Target, a DUF493 family protein from a Flavobacteriales bacterium (possibly a single domain of it): MRIFAADMDDEKREDLRQKLEAFHTWPSVYIYKFIFPTDIDKLAELKERFPEDVEYSLKSSSTGKYTSVTIKEMVLSADVIFQRYEDVSEIEGIISL

Starting antibody Fv: VH: EVKLHQSGAELVNPGASVKISCKAPGYISTKSATEWVKQRPGHGLEWIGEIVPSIPWTNYNEKFKDKATFTADTSSNTAYMQLSSLTSDDSAVYYCAKGYFAYWGQGTTVTVSS VL: DIELTQSPSSMYASLGERVTITCKASQDIYNNVNWFQQKPGKSPKTLIYHGMMLEDGVPSRFSGSGSGQDYSLIISSLEFEDMGIYYCLQSFDDELTFGGGTKLELK

Computed backbone of the complex, before any changes:
Amino acid sequence: MRIFAADMDDEKREDLRQKLEAFHTWPSVYIYKFIFPTDIDKLAELKERFPEDVEYSLKSSSTGKYTSVTIKEMVLSADVIFQRYEDVSEIEGIISL
Amino acid sequence: EVKLHQSGAELVNPGASVKISCKAPGYISTKSATEWVKQRPGHGLEWIGEIVPSIPWTNYNEKFKDKATFTADTSSNTAYMQLSSLTSDDSAVYYCAKGYFAYWGQGTTVTVSS
Amino acid sequence: DIELTQSPSSMYASLGERVTITCKASQDIYNNVNWFQQKPGKSPKTLIYHGMMLEDGVPSRFSGSGSGQDYSLIISSLEFEDMGIYYCLQSFDDELTFGGGTKLELK
């Protein structure tokens, strides 16, 4: 969930990748959670970074100012997870949890 | 291990408010969430909610949404929790955490007098 | 709202004993579980994140296991310093929930 940080240095990133590979049996369901100010264009940009067959769940904050997106993906490796977080990091204003 | 620094203990009257601070060292990302946790004597841990300052995003446990208010000052890497309309049930130790609970504050004891 | 049922609520164990603490979720949570240790008068400390990943600096005698709804914290050989209260936490939902805690005492 919040185990990835976009500004993670290469050493910490490789350590995390090794831990993910050591502790998961692949394929495995991975849960992504992203939060951003409610914006239909950002939601569309986020969806473009994922395969069409992943499962999405949306929640709004109590005031409607923010959108939380939960994504379930059957992933084949830790590298897929890192690639998704890297792809999403290109979208300004999205926080990965 | 470096810990987050919380403001000191509070002794307050019923109906008052308090504001607890949680300062992170500069190497901890200002984009990371700050989690807030309550622990009453004889009760376990309760998650109060979280704030992500950069957007900002706040997310409250339903039980605390009328009790707690989160704010943050990104320039000082400090998060705040204000507790309002205090009652004896609010007497507890309050913790902050960052880095998805990798780093914890030392706790702030709030005592609501009778 | 996801409930976590932690078992046992308290236990006694001897030095060197294998200790298992369980956390059962009311639904599948896909390894979104953390385990914490809290010693008397101290802040909680993370032991395990994401179901079974050991936090840096935590002794290797601690491990996590499980899947679906059923998760465990395991201490392979109990040491004196391991006494305290253990909590699980789920982070699958937007509203995080702690288990009720397990008090571990020396026999």

The site ran across the target's strands to a helix and nearby loops. Numbering is sequential along each chain; binder residues carry VH or VL, and unprefixed residues are the target's. At the start, VH Ile55 and VH Trp57 lay against Ile35 and Tyr66, while VL Asp94 paired with Lys33 and Lys59. CDR-L2 faced the helix at Lys19 and Leu20 and the loop at Phe23 and His24, and VH Tyr100 and VL Tyr49 met the N-terminus. All structures and effects came from computation, and none from experiment.

Round 1 tested VH Trp57→Val in CDR-H2, where the indole had rested on Ile35 and Tyr66. Set against the reference (the best design so far, here the start), the variant was predicted to be a weaker binder and was dropped. Valine kept Ile35 but lost Tyr66, the pose shifted, and VH Pro56 lost its backbone hydrogen bond to Tyr66. A small branched side chain probably could not cover this surface as the broad ring had.

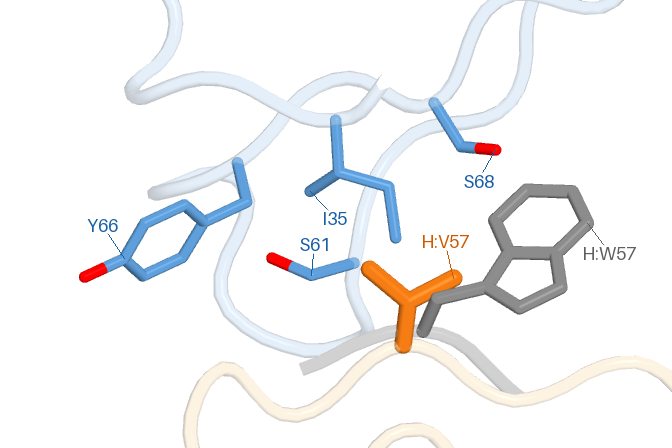
VH Trp57→Val near Ile35, Ser61, Tyr66 and Ser68, with the old binder laid onto the new pose, the old side chain gray, the new one orange and target residues blue. The close-ups each come from a single predicted structure, whose polar contacts are dashed; the discussion ignores those that don't recur across predictions.

Round 2 examined VH Val52→Ala, at a CDR-H2 residue that only grazed Ile95 and Leu97. Predicted binding was unaffected, and valine stayed. Alanine made no steady contact with the target, which suggested that the valine had contributed little in this pose.

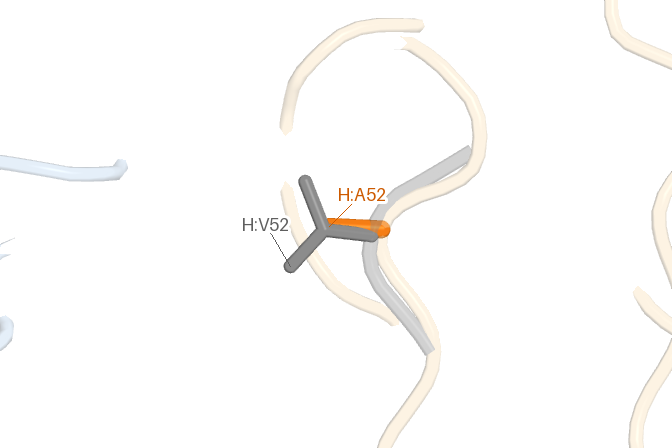
VH Val52→Ala, with the old binder laid onto the new pose and no target residue near enough to draw.

Round 3 made VL Leu54→Tyr in CDR-L2, where leucine had just brushed Lys19. Placed in the reference, the mutation shifted predicted binding sharply for the worse and was discarded. The variant could not be positioned on the target with confidence. So faint an original contact did not explain this, though the ring may have disturbed the loop's own packing.

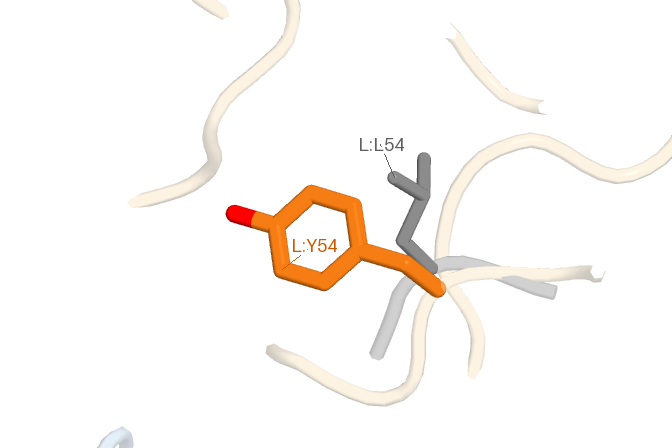
VL Leu54→Tyr, with no target residue near enough to draw.

Round 4 tried VL Asn31→Glu in CDR-L1, replacing a side chain at the fringe of His24. The prediction was no change in binding, so the reference stood. Glutamate lay against Phe23 and His24, but VL Tyr30 left Ile31 and the VH Pro56 hydrogen bond to Tyr66 disappeared. Gains and losses may have cancelled.

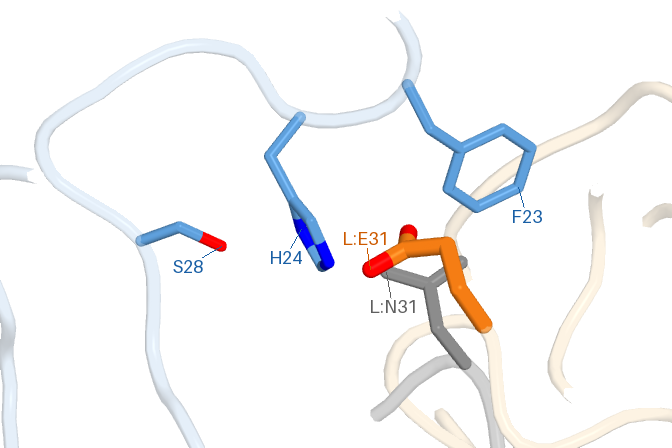
VL Asn31→Glu beside Phe23, His24 and Ser28.

Round 5 introduced VL Met52→Leu, at a CDR-L2 position in contact with Phe23. With this mutation the binder was expected to track the reference closely, and it was not adopted. Leucine met the same ring, apparently an even trade between hydrophobic side chains of similar size.

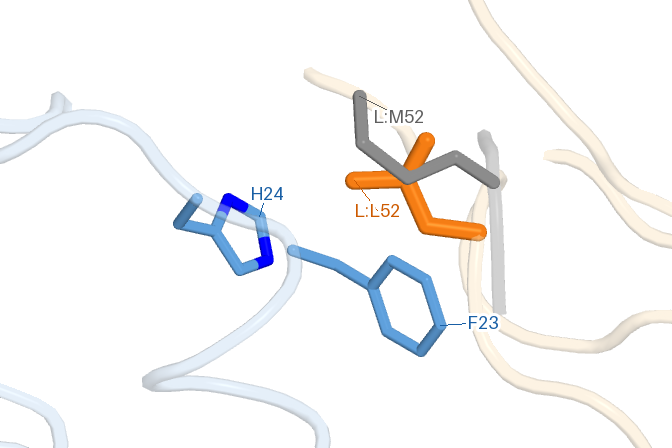
VL Met52→Leu beside Phe23 and His24.

Round 6 tested VL Asp93→Glu in CDR-L3, where aspartate took part in a backbone hydrogen bond with Lys33. The variant was modelled as equivalent to the reference and was set aside. The bond persisted, and VL Tyr30 took over from VL Phe92 at Lys72. A main-chain interaction would be expected to tolerate a longer side chain of the same charge.

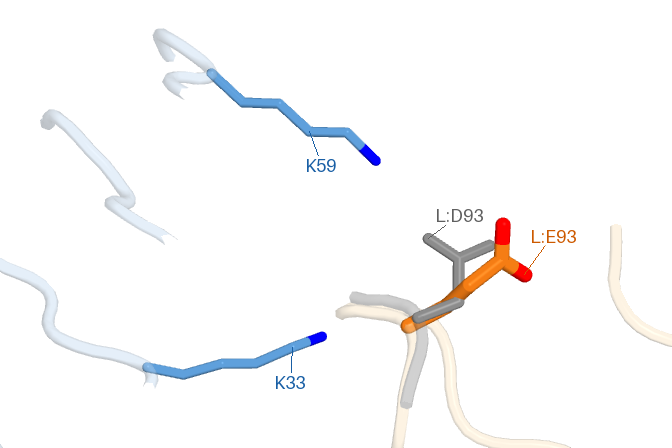
VL Asp93→Glu near Lys33 and Lys59.

Round 7 examined VH Ser29→Asn, at a CDR-H1 residue in marginal contact with Asp7. Computed binding was essentially unaltered, and serine was retained. Asparagine found no stable partner, so the position was probably too peripheral for this polar exchange to matter.

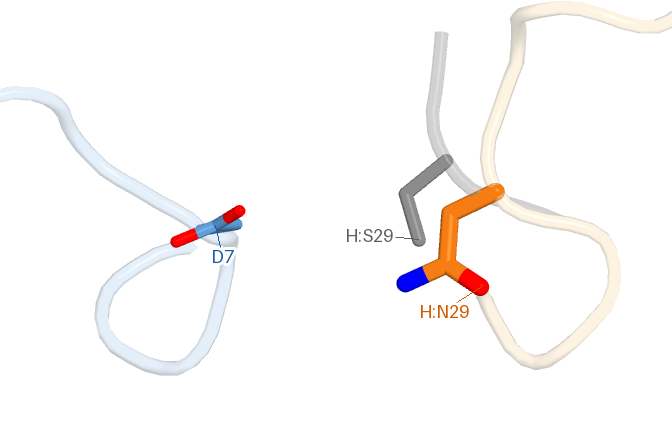
VH Ser29→Asn near Asp7.

Round 8 made VL Asn31→Tyr, again replacing the asparagine that skimmed His24. This mutation shifted predicted binding favorably, and the variant became the reference. Tyrosine lay on His24 and hydrogen-bonded to the backbone of Thr25. The pose moved, bringing VH Val52 onto Leu97 and VH Trp57 onto Lys59 and Ser60. The contacts forfeited were those also lost with glutamate, so the advantage likely came from an aromatic ring with a bond to the loop backbone, together with the closer VH fit.

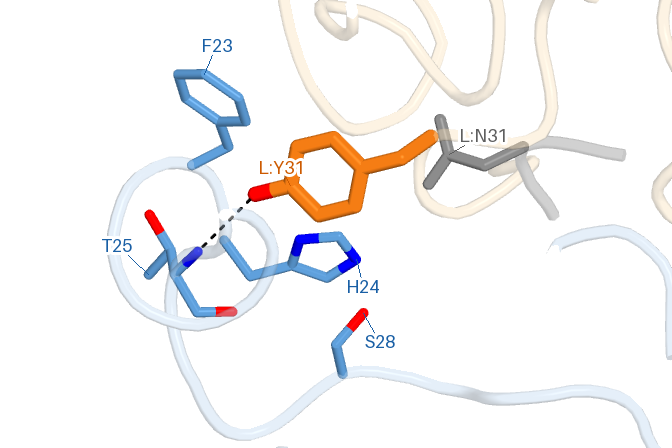
VL Asn31→Tyr among Phe23, His24, Thr25 and Ser28.

Round 9 tried VL Ser91→Gln in CDR-L3, where serine had scarcely reached Ile31. No change in binding was predicted, and the mutation was not kept. Glutamine formed a backbone hydrogen bond with Arg2. Such a bond may only have repaid the cost of taking polar groups out of water.

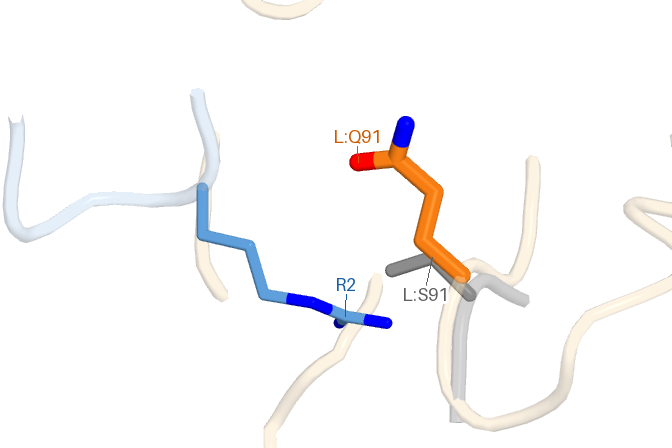
VL Ser91→Gln near Arg2.

Round 10 combined VH Trp57→Val/VL Phe92→Leu. The tryptophan now spanned Ile35, Lys59, Ser60, Ser61, Tyr66 and Ser68, and the CDR-L3 phenylalanine covered Val29, Ile31 and Lys72. Carrying both mutations, the binder was expected to underperform the reference, and the pair was rejected. Valine held only Ile35 and Tyr66, while leucine kept Ile31 and made a backbone hydrogen bond with Lys33. The pose shifted, taking VH Val52 off Leu97 and VH Ile55 off Ile35. Reduced aromatic coverage of the strands was a plausible cause, in line with round 1, but the two mutations' shares could not be separated.

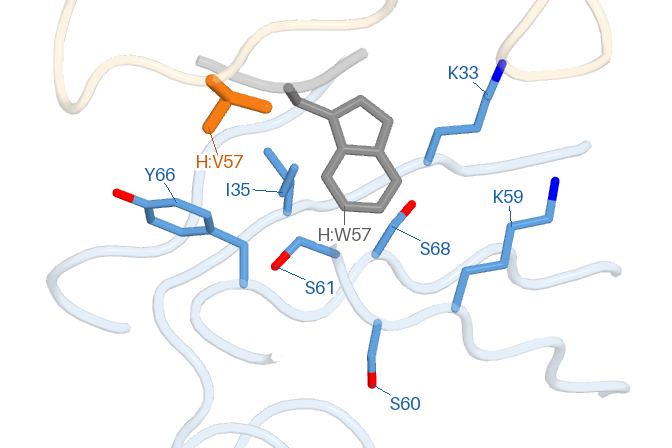
VH Trp57→Val with Lys33, Ile35, Lys59, Ser60, Ser61, Tyr66 and Ser68.

Round 11 paired VH Ala33→Pro/VL Met53→Leu. The CDR-H1 alanine had no lasting target contact, whereas the CDR-L2 methionine lay along Leu16, Lys19, Leu20 and Phe23. Against the reference, this variant was predicted to be a stronger binder, and both mutations were carried forward. Proline lightly touched Leu97, which VH Tyr100 now also engaged. Leucine sat on Ile3, Leu16 and Lys19, between the N-terminus and the helix. Better nonpolar packing at either place might have been responsible, as neither mutation was tested alone.

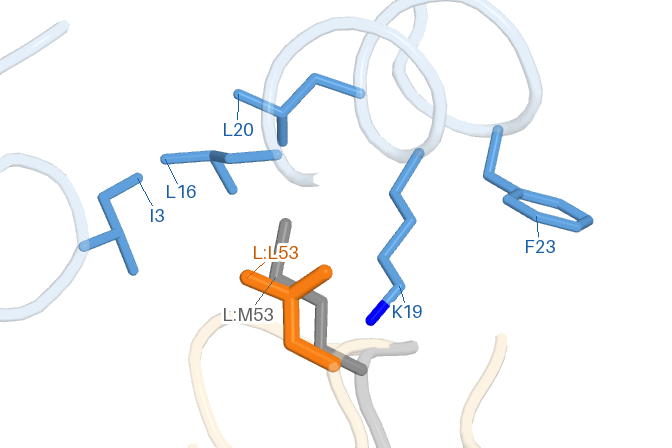
VL Met53→Leu among Ile3, Leu16, Lys19, Leu20 and Phe23.

Round 12 examined VL Tyr49→Trp, at a framework residue resting on Arg2 and Ile3. Modelled binding was unaffected, and tyrosine remained. Tryptophan preserved those contacts and extended to Leu16. Either ring seemed adequate here, and the extra reach brought no evident benefit.

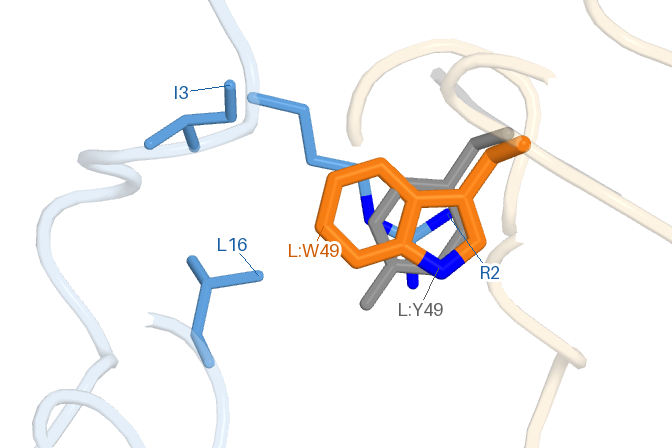
VL Tyr49→Trp beside Arg2, Ile3 and Leu16.

Round 13 made VL Leu53→Lys, replacing the side chain seated on Ile3, Leu16 and Lys19. The mutation moved predicted binding unfavorably and was dropped. Lysine lost Ile3 and Leu16 and only grazed Lys19, although VL Met52 picked up Lys19 and Leu20. A positive charge was probably ill suited to a nonpolar patch bordered by another lysine.

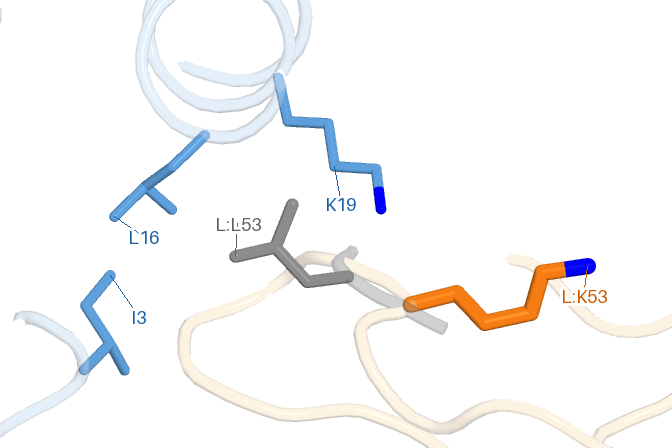
VL Leu53→Lys near Ile3, Leu16 and Lys19.

Round 14 tried VL Tyr30→Glu/VL Tyr49→Asp. The first tyrosine, in CDR-L1, had rested on Ser28 and Val29, and the second on Arg2 and Ile3. The prediction was a worse binder, so both tyrosines stayed. Glutamate kept only Val29, and aspartate formed a salt bridge with Arg2 but gave up Ile3. The new ion pair apparently did not make up for the lost ring packing, though the cost could not be assigned to either position.

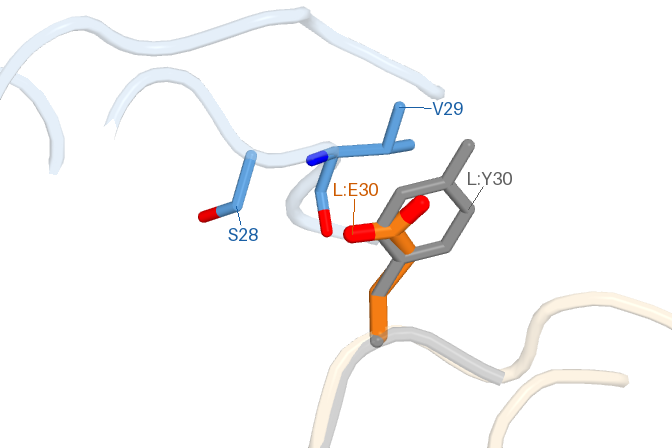
VL Tyr30→Glu beside Ser28 and Val29.

Round 15 introduced VL Leu53→Tyr, again at the leucine on Ile3, Leu16 and Lys19. With tyrosine included, the binder was expected to fall short of the reference, and leucine was kept. The ring lay across Leu16, Lys19, Leu20 and Phe23 and hydrogen-bonded to the Leu20 backbone, but it missed Ile3, and VH Tyr100 lost Leu97. Methionine and lysine had also lacked the Ile3 contact, suggesting that bridging to the N-terminus mattered more than covering the helix broadly.

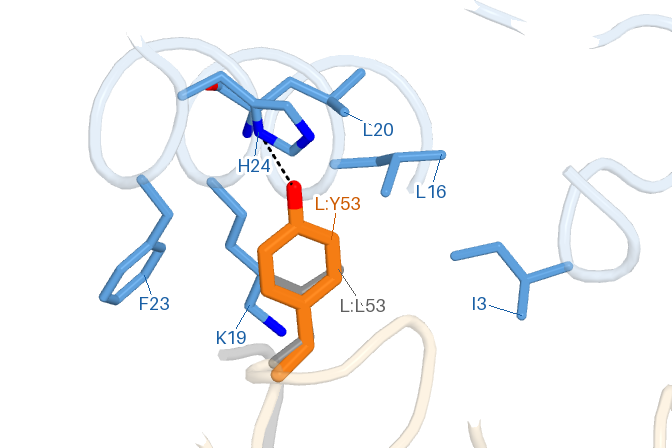
VL Leu53→Tyr among Ile3, Leu16, Lys19, Leu20, Phe23 and His24.

Round 16 tested VL Met52→Ala, at the methionine lying against Phe23. The variant was computed to bind more strongly than the reference and replaced it. Alanine still touched Phe23, and VL Tyr31 and VL Leu53 now reached that ring too, although VL Leu53 left Leu16 and VL His50 lost its hydrogen bond to His24. Removing bulk probably let the neighbors close around Phe23, which would also explain why the similarly sized leucine had made no difference earlier.

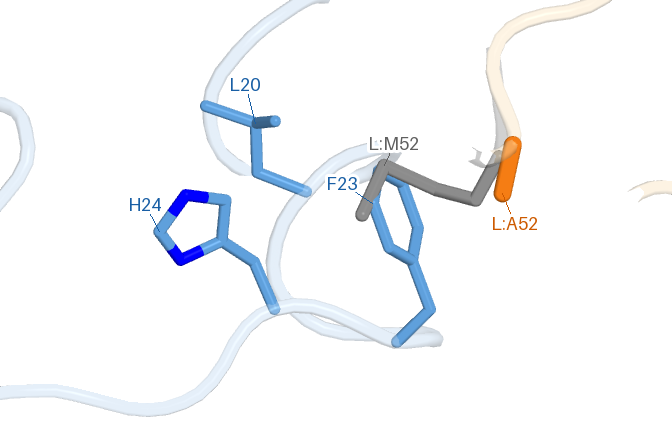
VL Met52→Ala near Leu20, Phe23 and His24.

Round 17 examined VH Tyr100→Gln in CDR-H3, where the ring touched Arg2 and Leu97. Predicted binding held steady, and the mutation was not taken up. Glutamine gave up Leu97 but lay against Met1 and Arg2 and hydrogen-bonded to the Arg2 backbone. The polar interaction seemed to offset the lost hydrophobic one.

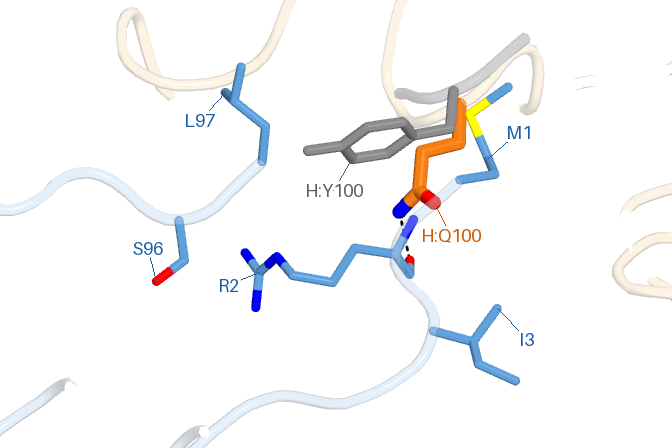
VH Tyr100→Gln with Met1, Arg2, Ile3, Ser96 and Leu97.

Round 18 made VH Ala102→Gln, at a CDR-H3 residue barely within reach of Arg2. The mutation left predicted binding where it was, and alanine was retained. Glutamine formed no persistent contact and probably pointed toward solvent.

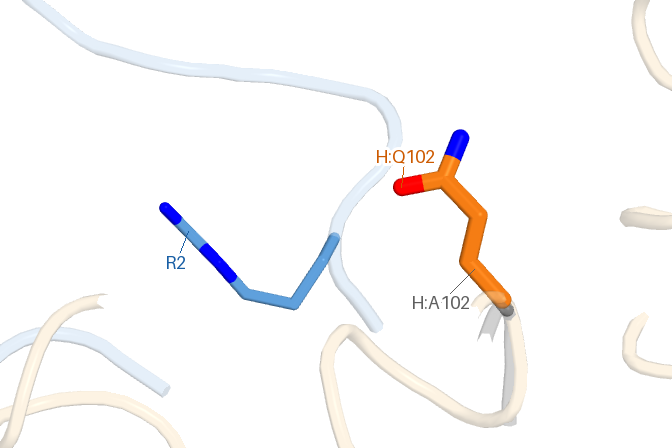
VH Ala102→Gln near Arg2.

The best design overall was that of round 16, carrying VH Ala33→Pro/VL Asn31→Tyr/VL Met52→Ala/VL Met53→Leu. It was predicted to bind far better than the start, and its interface was modelled with confidence.

Final Fv sequence: VH: EVKLHQSGAELVNPGASVKISCKAPGYISTKSPTEWVKQRPGHGLEWIGEIVPSIPWTNYNEKFKDKATFTADTSSNTAYMQLSSLTSDDSAVYYCAKGYFAYWGQGTTVTVSS VL: DIELTQSPSSMYASLGERVTITCKASQDIYYNVNWFQQKPGKSPKTLIYHGALLEDGVPSRFSGSGSGQDYSLIISSLEFEDMGIYYCLQSFDDELTFGGGTKLELK

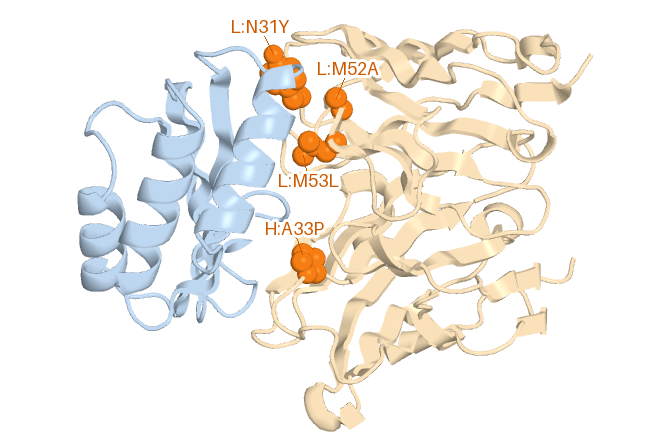
The whole final complex, with the target pale blue, the binder pale orange and side chains that differ from the start shown as orange spheres.

On the target's strands, the predictions favored broad nonpolar cover, above all a large aromatic at VH 57 across Ile35, Tyr66 and the Lys59–Ser61 stretch. In the final model, VH Ile55 adjoined it, VH Pro33, VH Val52 and VH Tyr100 gathered on Leu97, VL Tyr30 and VL Phe92 shared Val29, and the latter also covered Ile31. Salt bridges joined VL Asp94 to Lys33 and Lys59 and VL Glu55 to Arg2, though neither acidic residue was varied.

Around the helix and loops, the predictions favored tyrosine at VL 31 to lie on Phe23 and His24 and bond to Thr25, a small residue at VL 52 to leave room at Phe23, and a compact aliphatic side chain at VL 53 to reach Ile3. Either tyrosine or tryptophan served at VL 49, and tyrosine or glutamine at VH 100. They argued against valine at VH 57, lysine or tyrosine at VL 53, replacing both VL Tyr30 and VL Tyr49 with acidic residues, and most strongly tyrosine at VL 54. Polar substitutions at the rim brought no predicted gain, and an added hydrogen bond or salt bridge was not enough by itself.